# Substitutions in a nanobody directed at a Nocardiopsis glyoxalase-superfamily protein

The target is a Nocardiopsis protein of the glyoxalase/bleomycin resistance protein/dioxygenase superfamily, possibly a single domain of it. The site considered here is largely hydrophobic and brings together helix, loop and β-strand residues.

Target sequence: MPESIFATHACLDSLVLYTTRAEECRDFYNALGLAFGEESDPVRDGPSRYTSRLPLGPVLEIRPAPDGHGASDLRLSLALDVTETDPPLSRGEHLLIDPDGRRVDVTVL

Starting nanobody (VHH) sequence: EVQLLESGGGLVQPGGSLRLSCAASGRVSGFPLMAWFRQAPGKERELVSEIDDKLNPNYADSVKGRFTISRDNSKNTLYLQMNSLKPEDTAVYYCNALARIGALTFEYWGQGTLVTVSS

In silico complex, binder last:
């Protein structure tokens, strides 16, 4: 019997991208069609936060970080419909870099 | 699409000099960062030098003082002047560029140019 352990009750519920470049990150990911919108919660006198709700995936949040708070070495892999990108991307793989220097591998279906 | 084309590699004796060029073509808003990497046989690719669009360079410690990176923004061409070459500089040298198109930034690589330093 093959031994595999799978999480049967776990899902990735949310992922937060901390950045000192929140609006640039919003524009980058929205050019990929992720549709980040500004949070409408009662925000205490803070900079804007942006969220995107992925189908069958986590809520992504772009959250402003204080100065000196570095971005992590997170790498993302996204599968996208080509009709949602600006500029238009051809089918296939693209190597992108977000405003914080994160690698974003994009596969356009 | 962006294409990067390296030239200037070759065989040179220790202590010699070479100048590498990388011509970038394509419709872009700009190249915020351009760089030279190298890969010796059996080793991982390593950063040699990079230069941003404000012409601020950075160098790996192993080449500092011997190599000079530069770029000509009017021609979208990257250069690497390599002086006082040593056998350990033998590698394939790759052009690397970040290209901005709208709100997106793309990473491109050239095919590489061989530099051999041998007596």
């Amino acid at each position: 019997m093959p031994e595999s352990i799978f999480a049967t009750h776990a899902c990735l519920d949310s992922l937060v991208l901390y950045t000192t470049r929140a609006e640039e990150c919003r524009d980058f990911y929205n050019a990929l069609g992720l549709a980040f919108g500004e949070e409408s919660d009662p925000v205490r006198d803070g900079p804007s936060r942006y969220t995107s709700r992925l189908p069958l995936g986590p809520v992504l949040e772009i959250r402003p970080a204080p100065d000196g708070h570095g971005a992590s070495d997170l790498r993302l892999s996204l599968a996208l419909d080509v009709t949602e990108t600006d500029p238009p991307l051809s089918r296939g793989e693209h190597l992108l870099i977000d405003p914080d220097g994160r690698r974003v591998d994009v596969t356009v279906l | 699409e962006v294409q990067l084309l390296e030239s200037g590699g070759g065989l040179v004796q220790p202590g010699g000099s070479l100048r590498l060029s990388c011509a970038a073509s394509g419709r872009v808003s700009g190249f915020p960062l351009m760089a030279w990497f190298r890969q010796a046989p059996g080793k991982e690719r390593e950063l040699v030098s990079e230069i941003d669009d404000k012409l601020n360079p950075n160098y790996a410690d192993s080449v500092k003082g011997r190599f000079t990176i530069s770029r000509d923004n009017s021609k979208n061409t990257l250069y690497l002047q390599m002086n006082s070459l040593k056998p350990e500089d033998t590698a394939v040298y790759y052009c690397n560029a970040l290209a901005r198109i709208g709100a997106l930034t793309f990473e491109y690589w050239g095919q590489g140019t061989l530099v051999t330093v041998s007596s």

Residues are numbered sequentially along each chain, without an antibody numbering scheme. All structures and binding changes are computed rather than measured.

The starting binder uses its CDR3 loop to meet the target's helical residues D27, F28, A31 and L32, loop residues P87 and L89, and strand residues L95, L96, I97 and R103. Each mutant is built from, and compared with, the best design so far, called the incumbent. Substitutions are always in the binder.

## L104→A

Binder L104 rests among target F28, A31, L32, P87 and L96. The predicted affinity of the L104→A mutant falls far behind that of the starting design. No reliable bound structure emerges, probably because a methyl group cannot fill the hydrophobic hollow that leucine occupies.

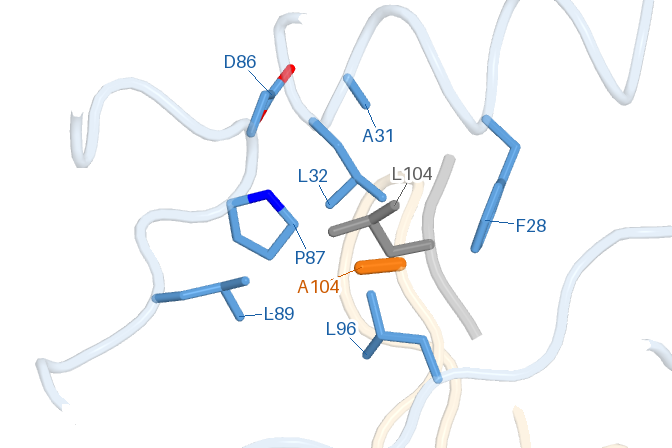
L104→A near target F28, A31, L32, P87 and L96, with the old side chain gray, the new one orange and target residues blue. Each close-up shows one of several predicted models, with close polar atoms joined by dashes; the text counts only contacts that most of the models share.

## I101→P + A103→V + E107→D

Binder I101 touches target P87 and A103 touches target D27, while E107 makes a backbone hydrogen bond with target L95 and a salt bridge with target R103. With all three substituted, modelled affinity falls sharply, and the binder's placement becomes uncertain. Proline may distort the loop, or the shorter aspartate may reach its partner poorly, but the effects cannot be separated.

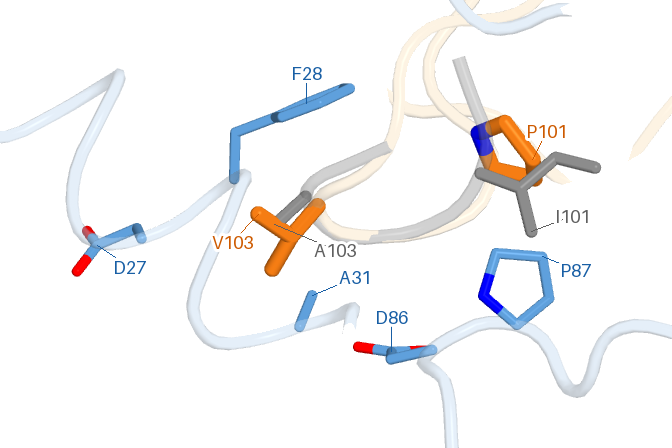
A103→V and I101→P with target D27, F28, A31, D86 and P87.

## A103→I

Binder A103 contacts only target D27. The model suggests that A103→I enhances recognition of the target, and this mutant becomes the incumbent. Isoleucine keeps that contact and extends to target A31, so the gain plausibly comes from covering more of the helix with nonpolar surface.

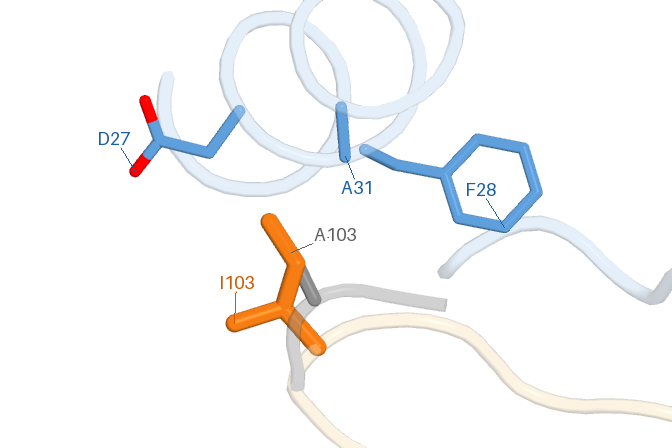
A103→I beside target D27, F28 and A31.

## V28→T + L55→G + I101→R

Binder V28 in CDR1 and L55 in CDR2 have no persistent target contacts, whereas I101 lies against target P87. The predicted verdict on this mutant is an equivalent binder, and the incumbent stays. Arginine still touches P87, perhaps through its aliphatic stem, suggesting that this contact does not require isoleucine.

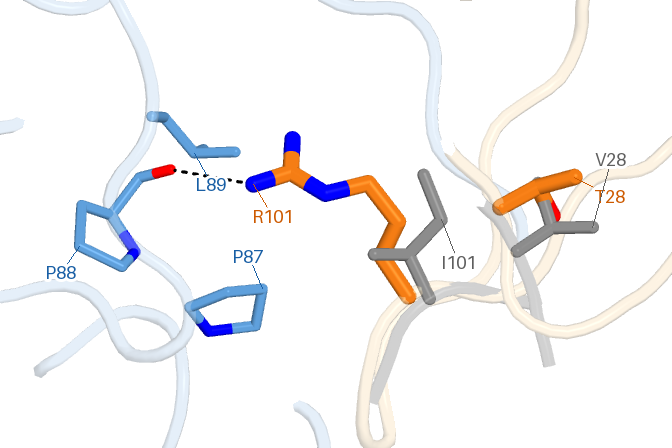
I101→R and V28→T, shown with target P87, P88 and L89.

## L104→Y

Tyrosine replaces the binder leucine that contacts target F28, A31, L32, P87 and L96. What L104→Y produces in the model is weaker binding, and it is set aside. Tyrosine hydrogen-bonds to the backbone of target A31 and P87 and reaches L89, but loses F28. Target P87 also trades binder I101 for I103, and binder E107 gains packing against target L95. The new bonds may not repay the rearrangement and the loss of F28.

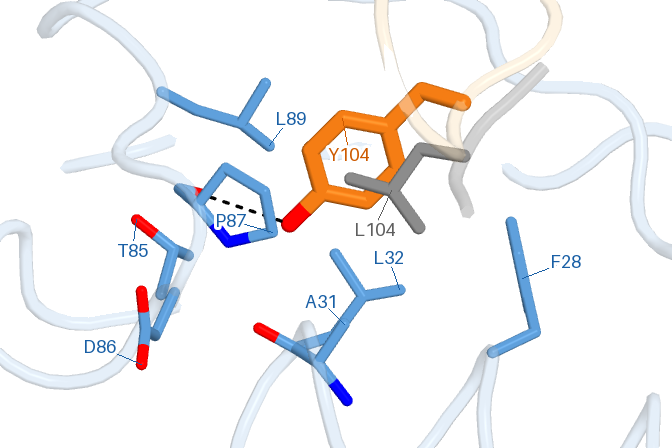
L104→Y among target F28, A31, L32, P87 and L89.

## L104→I + E107→W

Binder L104 fills the hydrophobic hollow, and E107 pairs with target L95 and R103. Bearing L104→I + E107→W, the binder is expected to bind far less strongly. The model cannot place it with confidence. The β-branch of isoleucine may fit poorly, and tryptophan trades a charge for considerable bulk, so either could be responsible.

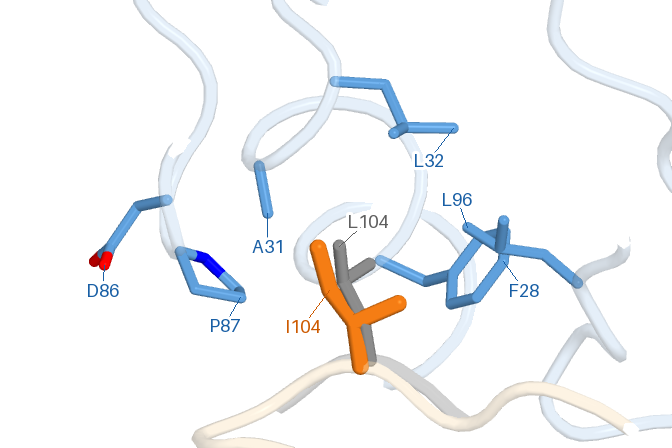
L104→I laid onto the earlier design's pose, near target F28, A31, L32, P87 and L96.

## T105→V + F106→L + E107→V

Binder T105 and E107 form backbone hydrogen bonds with target I97 and L95, and E107 also pairs with target R103. Between them, F106 covers target P87, L89 and L96. Set against the incumbent, the mutant comes out about even in predicted affinity and is not adopted.

The backbone bonds survive. Leucine loses target P87, V107 exchanges the salt bridge for packing against target L95 and I97, and binder L104 gains target L89. Valine suits β-strands, and its nonpolar contacts may offset the losses.

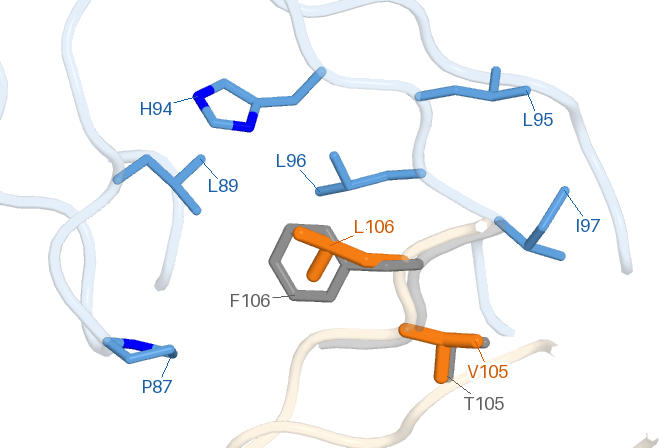
F106→L and T105→V with target P87, L89 and H94 through I97.

## F106→W

The ring of binder F106 lies against target P87, L89 and L96. When it is enlarged through F106→W, computed affinity drops steeply. No dependable complex is available to inspect, but the indole is probably too large for the space between the target's loop and strand.

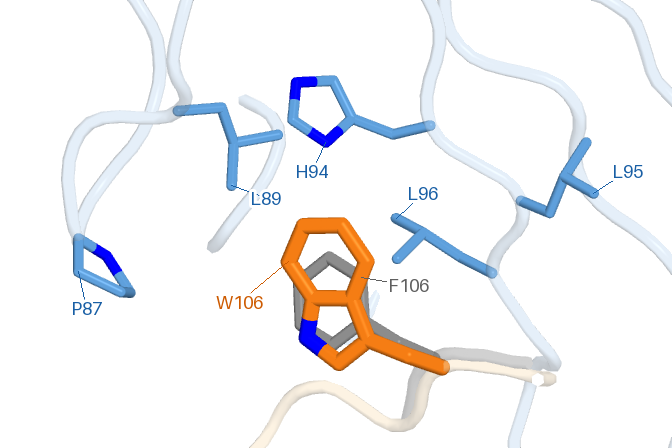
F106→W beside target P87, L89, H94, L95 and L96.

## I103→L + T105→R + F106→D

Binder I103 touches target D27 and A31, T105 pairs with target I97, and F106 covers target P87, L89 and L96. The model suggests that these substitutions severely hinder recognition, leaving the binding geometry unresolved. Placing aspartate's charge against leucines is a likely cost, although this mutant does not isolate it.

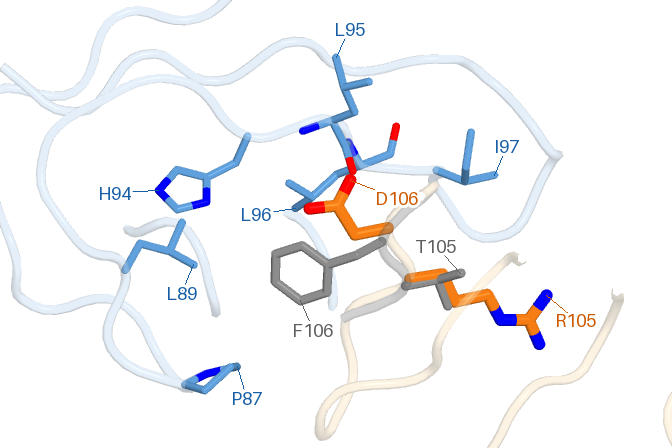
T105→R and F106→D laid onto the earlier design's pose, with target P87, L89, L96 and I97.

## I103→L + L104→A + T105→M

These consecutive binder residues contact the target's helix, hydrophobic hollow and I97, respectively. The computed verdict is a greatly impaired binder, with no well-defined complex. L104→A is already damaging alone in the starting design and may suffice here, so little can be concluded about its companions.

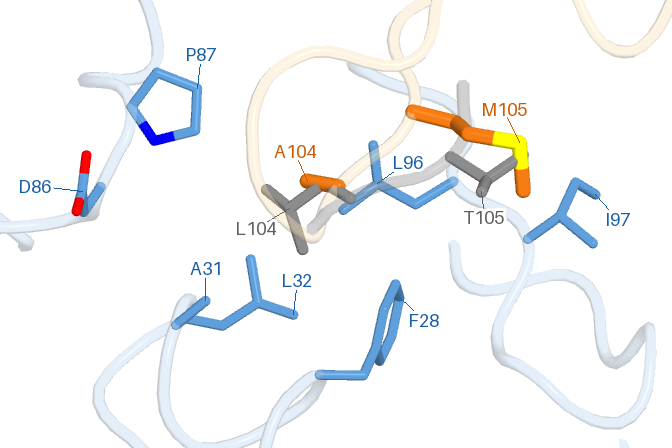
L104→A and T105→M near target F28, A31, L32, L96 and I97.

## P32→D + L104→Y

Binder P32, in CDR1, has no lasting target contact, while L104 touches target F28, A31, L32, P87 and L96. The pair of substitutions produces tighter predicted binding and joins A103→I in the new incumbent.

Tyrosine again hydrogen-bonds to the backbone of target A31 and P87, gaining L89 and giving up F28. As before, binder I103 takes over target P87 from I101, and binder E107 packs against target L95. This time, however, I103 also reaches target F28.

Only P32→D distinguishes this mutant from the unfavorable L104→Y mutant, yet aspartate makes no stable target contact. It may influence CDR3 indirectly, but the contacts do not show how, and its effect without tyrosine is untested.

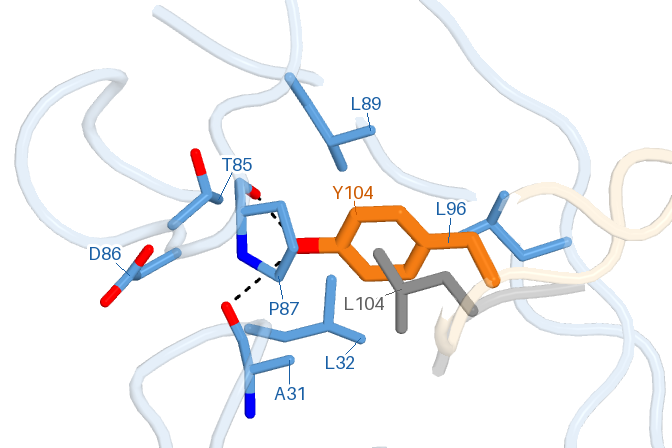
L104→Y with target A31, L32, P87, L89 and L96.

## A99→S

Binder A99 lies in CDR3 without consistently touching the target. Bearing A99→S, the binder is predicted to bind with about the same strength, and alanine is retained. Serine likewise finds no target partner, which probably explains why its hydroxyl matters little.

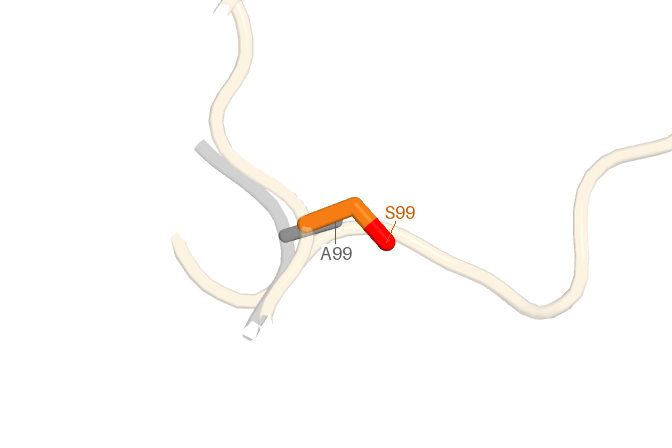
A99→S, with no target residue close enough to be drawn.

## L98→F + F106→N

Binder L98 only grazes target I97, and F106 now rests on target L89 and L96. The mutant's modelled affinity comes out far behind the incumbent's, and no convincing complex forms. A polar amide seems a poor replacement for a ring among leucines, though crowding by the new F98 could also contribute.

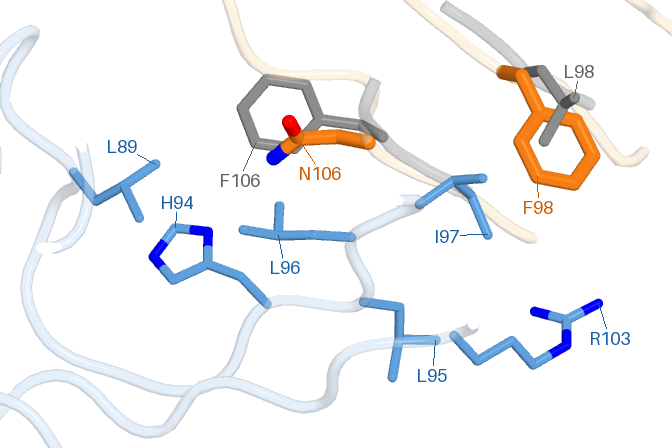
F106→N and L98→F near target L89, L96, I97 and R103.

## Y104→R

Binder Y104 occupies the hollow and bonds to the backbone of target A31 and P87. With Y104→R, predicted affinity falls a long way, and the contacts can no longer be assigned. Arginine can donate hydrogen bonds, but burying its charge among target L32, L89 and L96 is probably too costly.

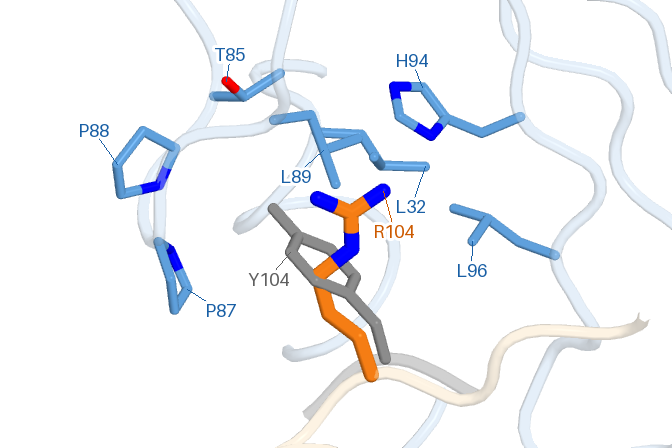
Y104→R laid onto the earlier design's pose, among target L32, P87, L89 and L96.

## T105→F + E107→M

Binder T105 and E107 run along target I97 and L95, with E107 also forming the salt bridge to target R103. The model suggests that T105→F + E107→M greatly hinders recognition, and it offers no trustworthy structure. Since an earlier mutant loses the salt bridge without net harm, the bulky ring at 105 is a reasonable but unproven suspect.

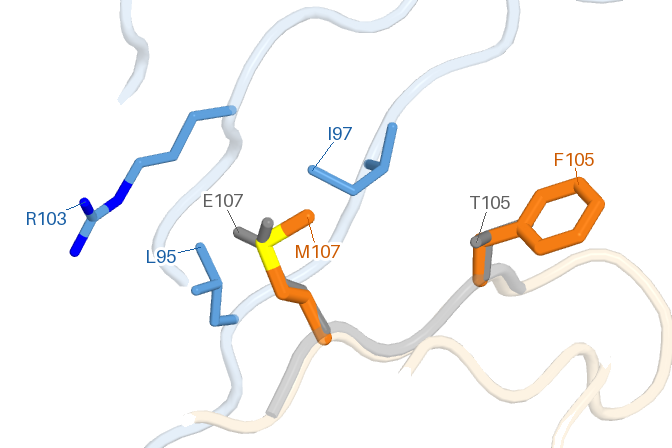
E107→M and T105→F beside target L95, I97 and R103.

## I103→V + Y104→F + T105→P

Binder I103 contacts target D27, F28, A31 and P87, Y104 is anchored in the hollow, and T105 pairs with the backbone of target I97. The verdict of the prediction is a much poorer binder of uncertain orientation. Proline lacks an amide hydrogen and may break the strand pairing, while the other substitutions remove bulk and a hydroxyl. Their individual shares are unknown.

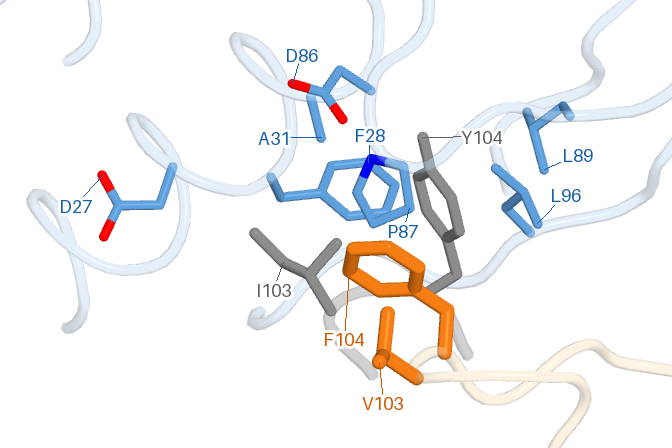
Y104→F and I103→V laid onto the earlier design's pose, with target D27, F28, A31, P87 and L96.

## L98→I + R100→Q + T105→K

Binder L98 brushes target I97, R100 has no regular target partner, and T105 both hydrogen-bonds to I97 and packs against it. Together the substitutions yield tighter computed binding, and all three pass into the incumbent.

Binder I98 now makes definite contact with target I97, K105 preserves threonine's interactions, and Q100 remains unengaged. Better packing around I97 is a plausible explanation, but no single substitution can be credited.

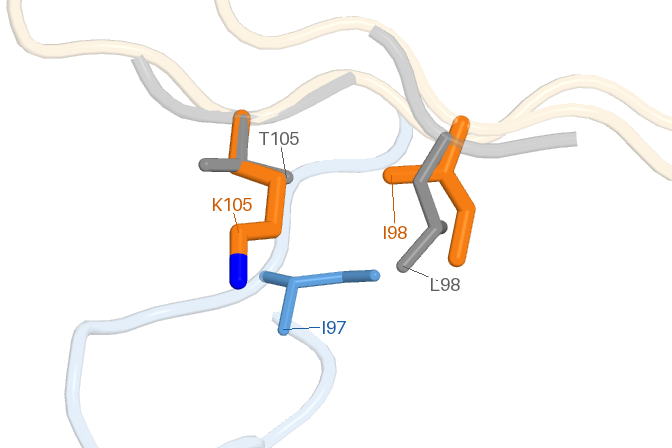
T105→K and L98→I beside target I97.

## Y104→F + E107→Q

Binder Y104 hydrogen-bonds to target A31 and P87, and E107 pairs its charge with target R103. Bearing both substitutions, the binder is expected to bind less strongly, so the incumbent stands.

Phenylalanine packs widely, adding target F28, T85 and D86, but lacks tyrosine's hydrogen bonds. Glutamine keeps the strand contacts without the salt bridge, and binder I103 loses target P87. Because side-chain shapes change little, the missing polar interactions are the likely cause, in unknown proportion.

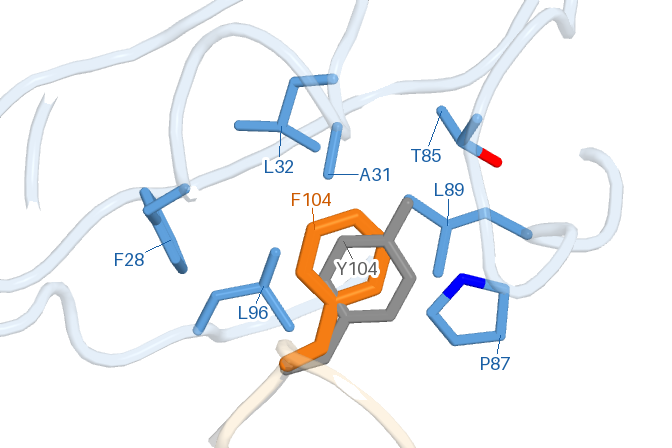
Y104→F among target F28, A31, L32, T85, P87, L89 and L96.

## F106→V

Binder F106 spans target L89 and L96. The predicted affinity of the F106→V mutant comes out behind the incumbent's, and phenylalanine is kept. Valine touches only L96, apparently being too short to bridge the target's strand and loop.

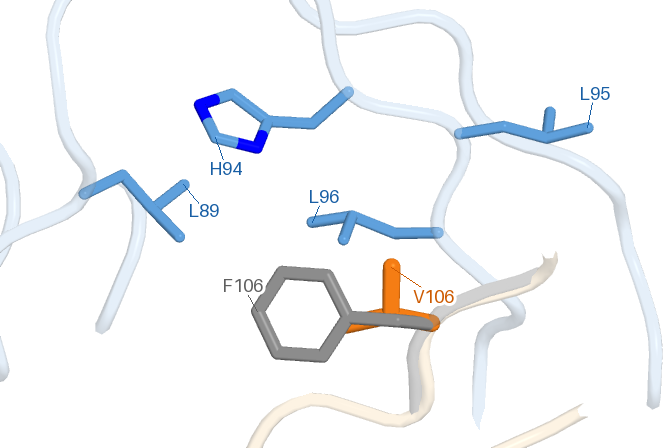
F106→V with target L89, H94, L95 and L96.

## The final design

The best design carries P32→D + L98→I + R100→Q + A103→I + L104→Y + T105→K. It is predicted to bind far better than the starting nanobody, and its interface is modelled with confidence.

Final sequence: EVQLLESGGGLVQPGGSLRLSCAASGRVSGFDLMAWFRQAPGKERELVSEIDDKLNPNYADSVKGRFTISRDNSKNTLYLQMNSLKPEDTAVYYCNAIAQIGIYKFEYWGQGTLVTVSS

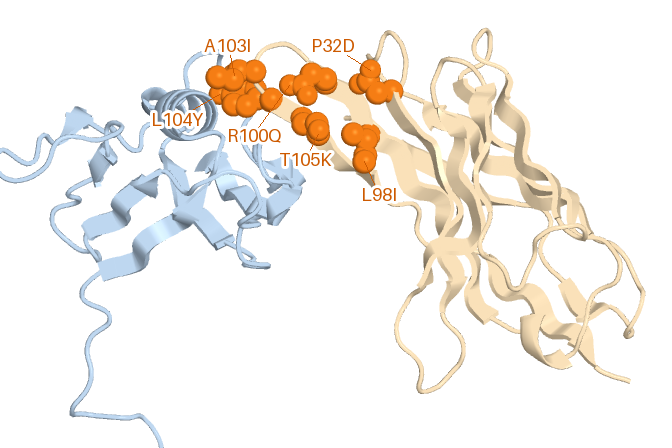
The final complex, with the target pale blue, the binder pale orange and side chains that differ from the start as orange spheres.

The predictions favor a CDR3 that pairs its backbone with target I97 and L95 through binder positions 105 and 107, while presenting well-fitted hydrophobic side chains at 103, 104 and 106. Isoleucine at 103 covers the target's helix. Position 104 suits leucine, or tyrosine when accompanied by binder D32. Position 106 suits phenylalanine, with leucine tolerated in one combination.

Along the strand, binder I98 and K105 both pack against target I97, and threonine or valine can also maintain the pairing at 105. Glutamate at 107 complements target R103, although valine is accepted in one combination.

The predictions argue against alanine or arginine at 104, and against tryptophan or valine at 106. With less certainty, because the evidence comes from combined substitutions, they also disfavor polar residues at 106, proline or phenylalanine at 105, and removing the hydroxyl of binder Y104 together with the charge of E107.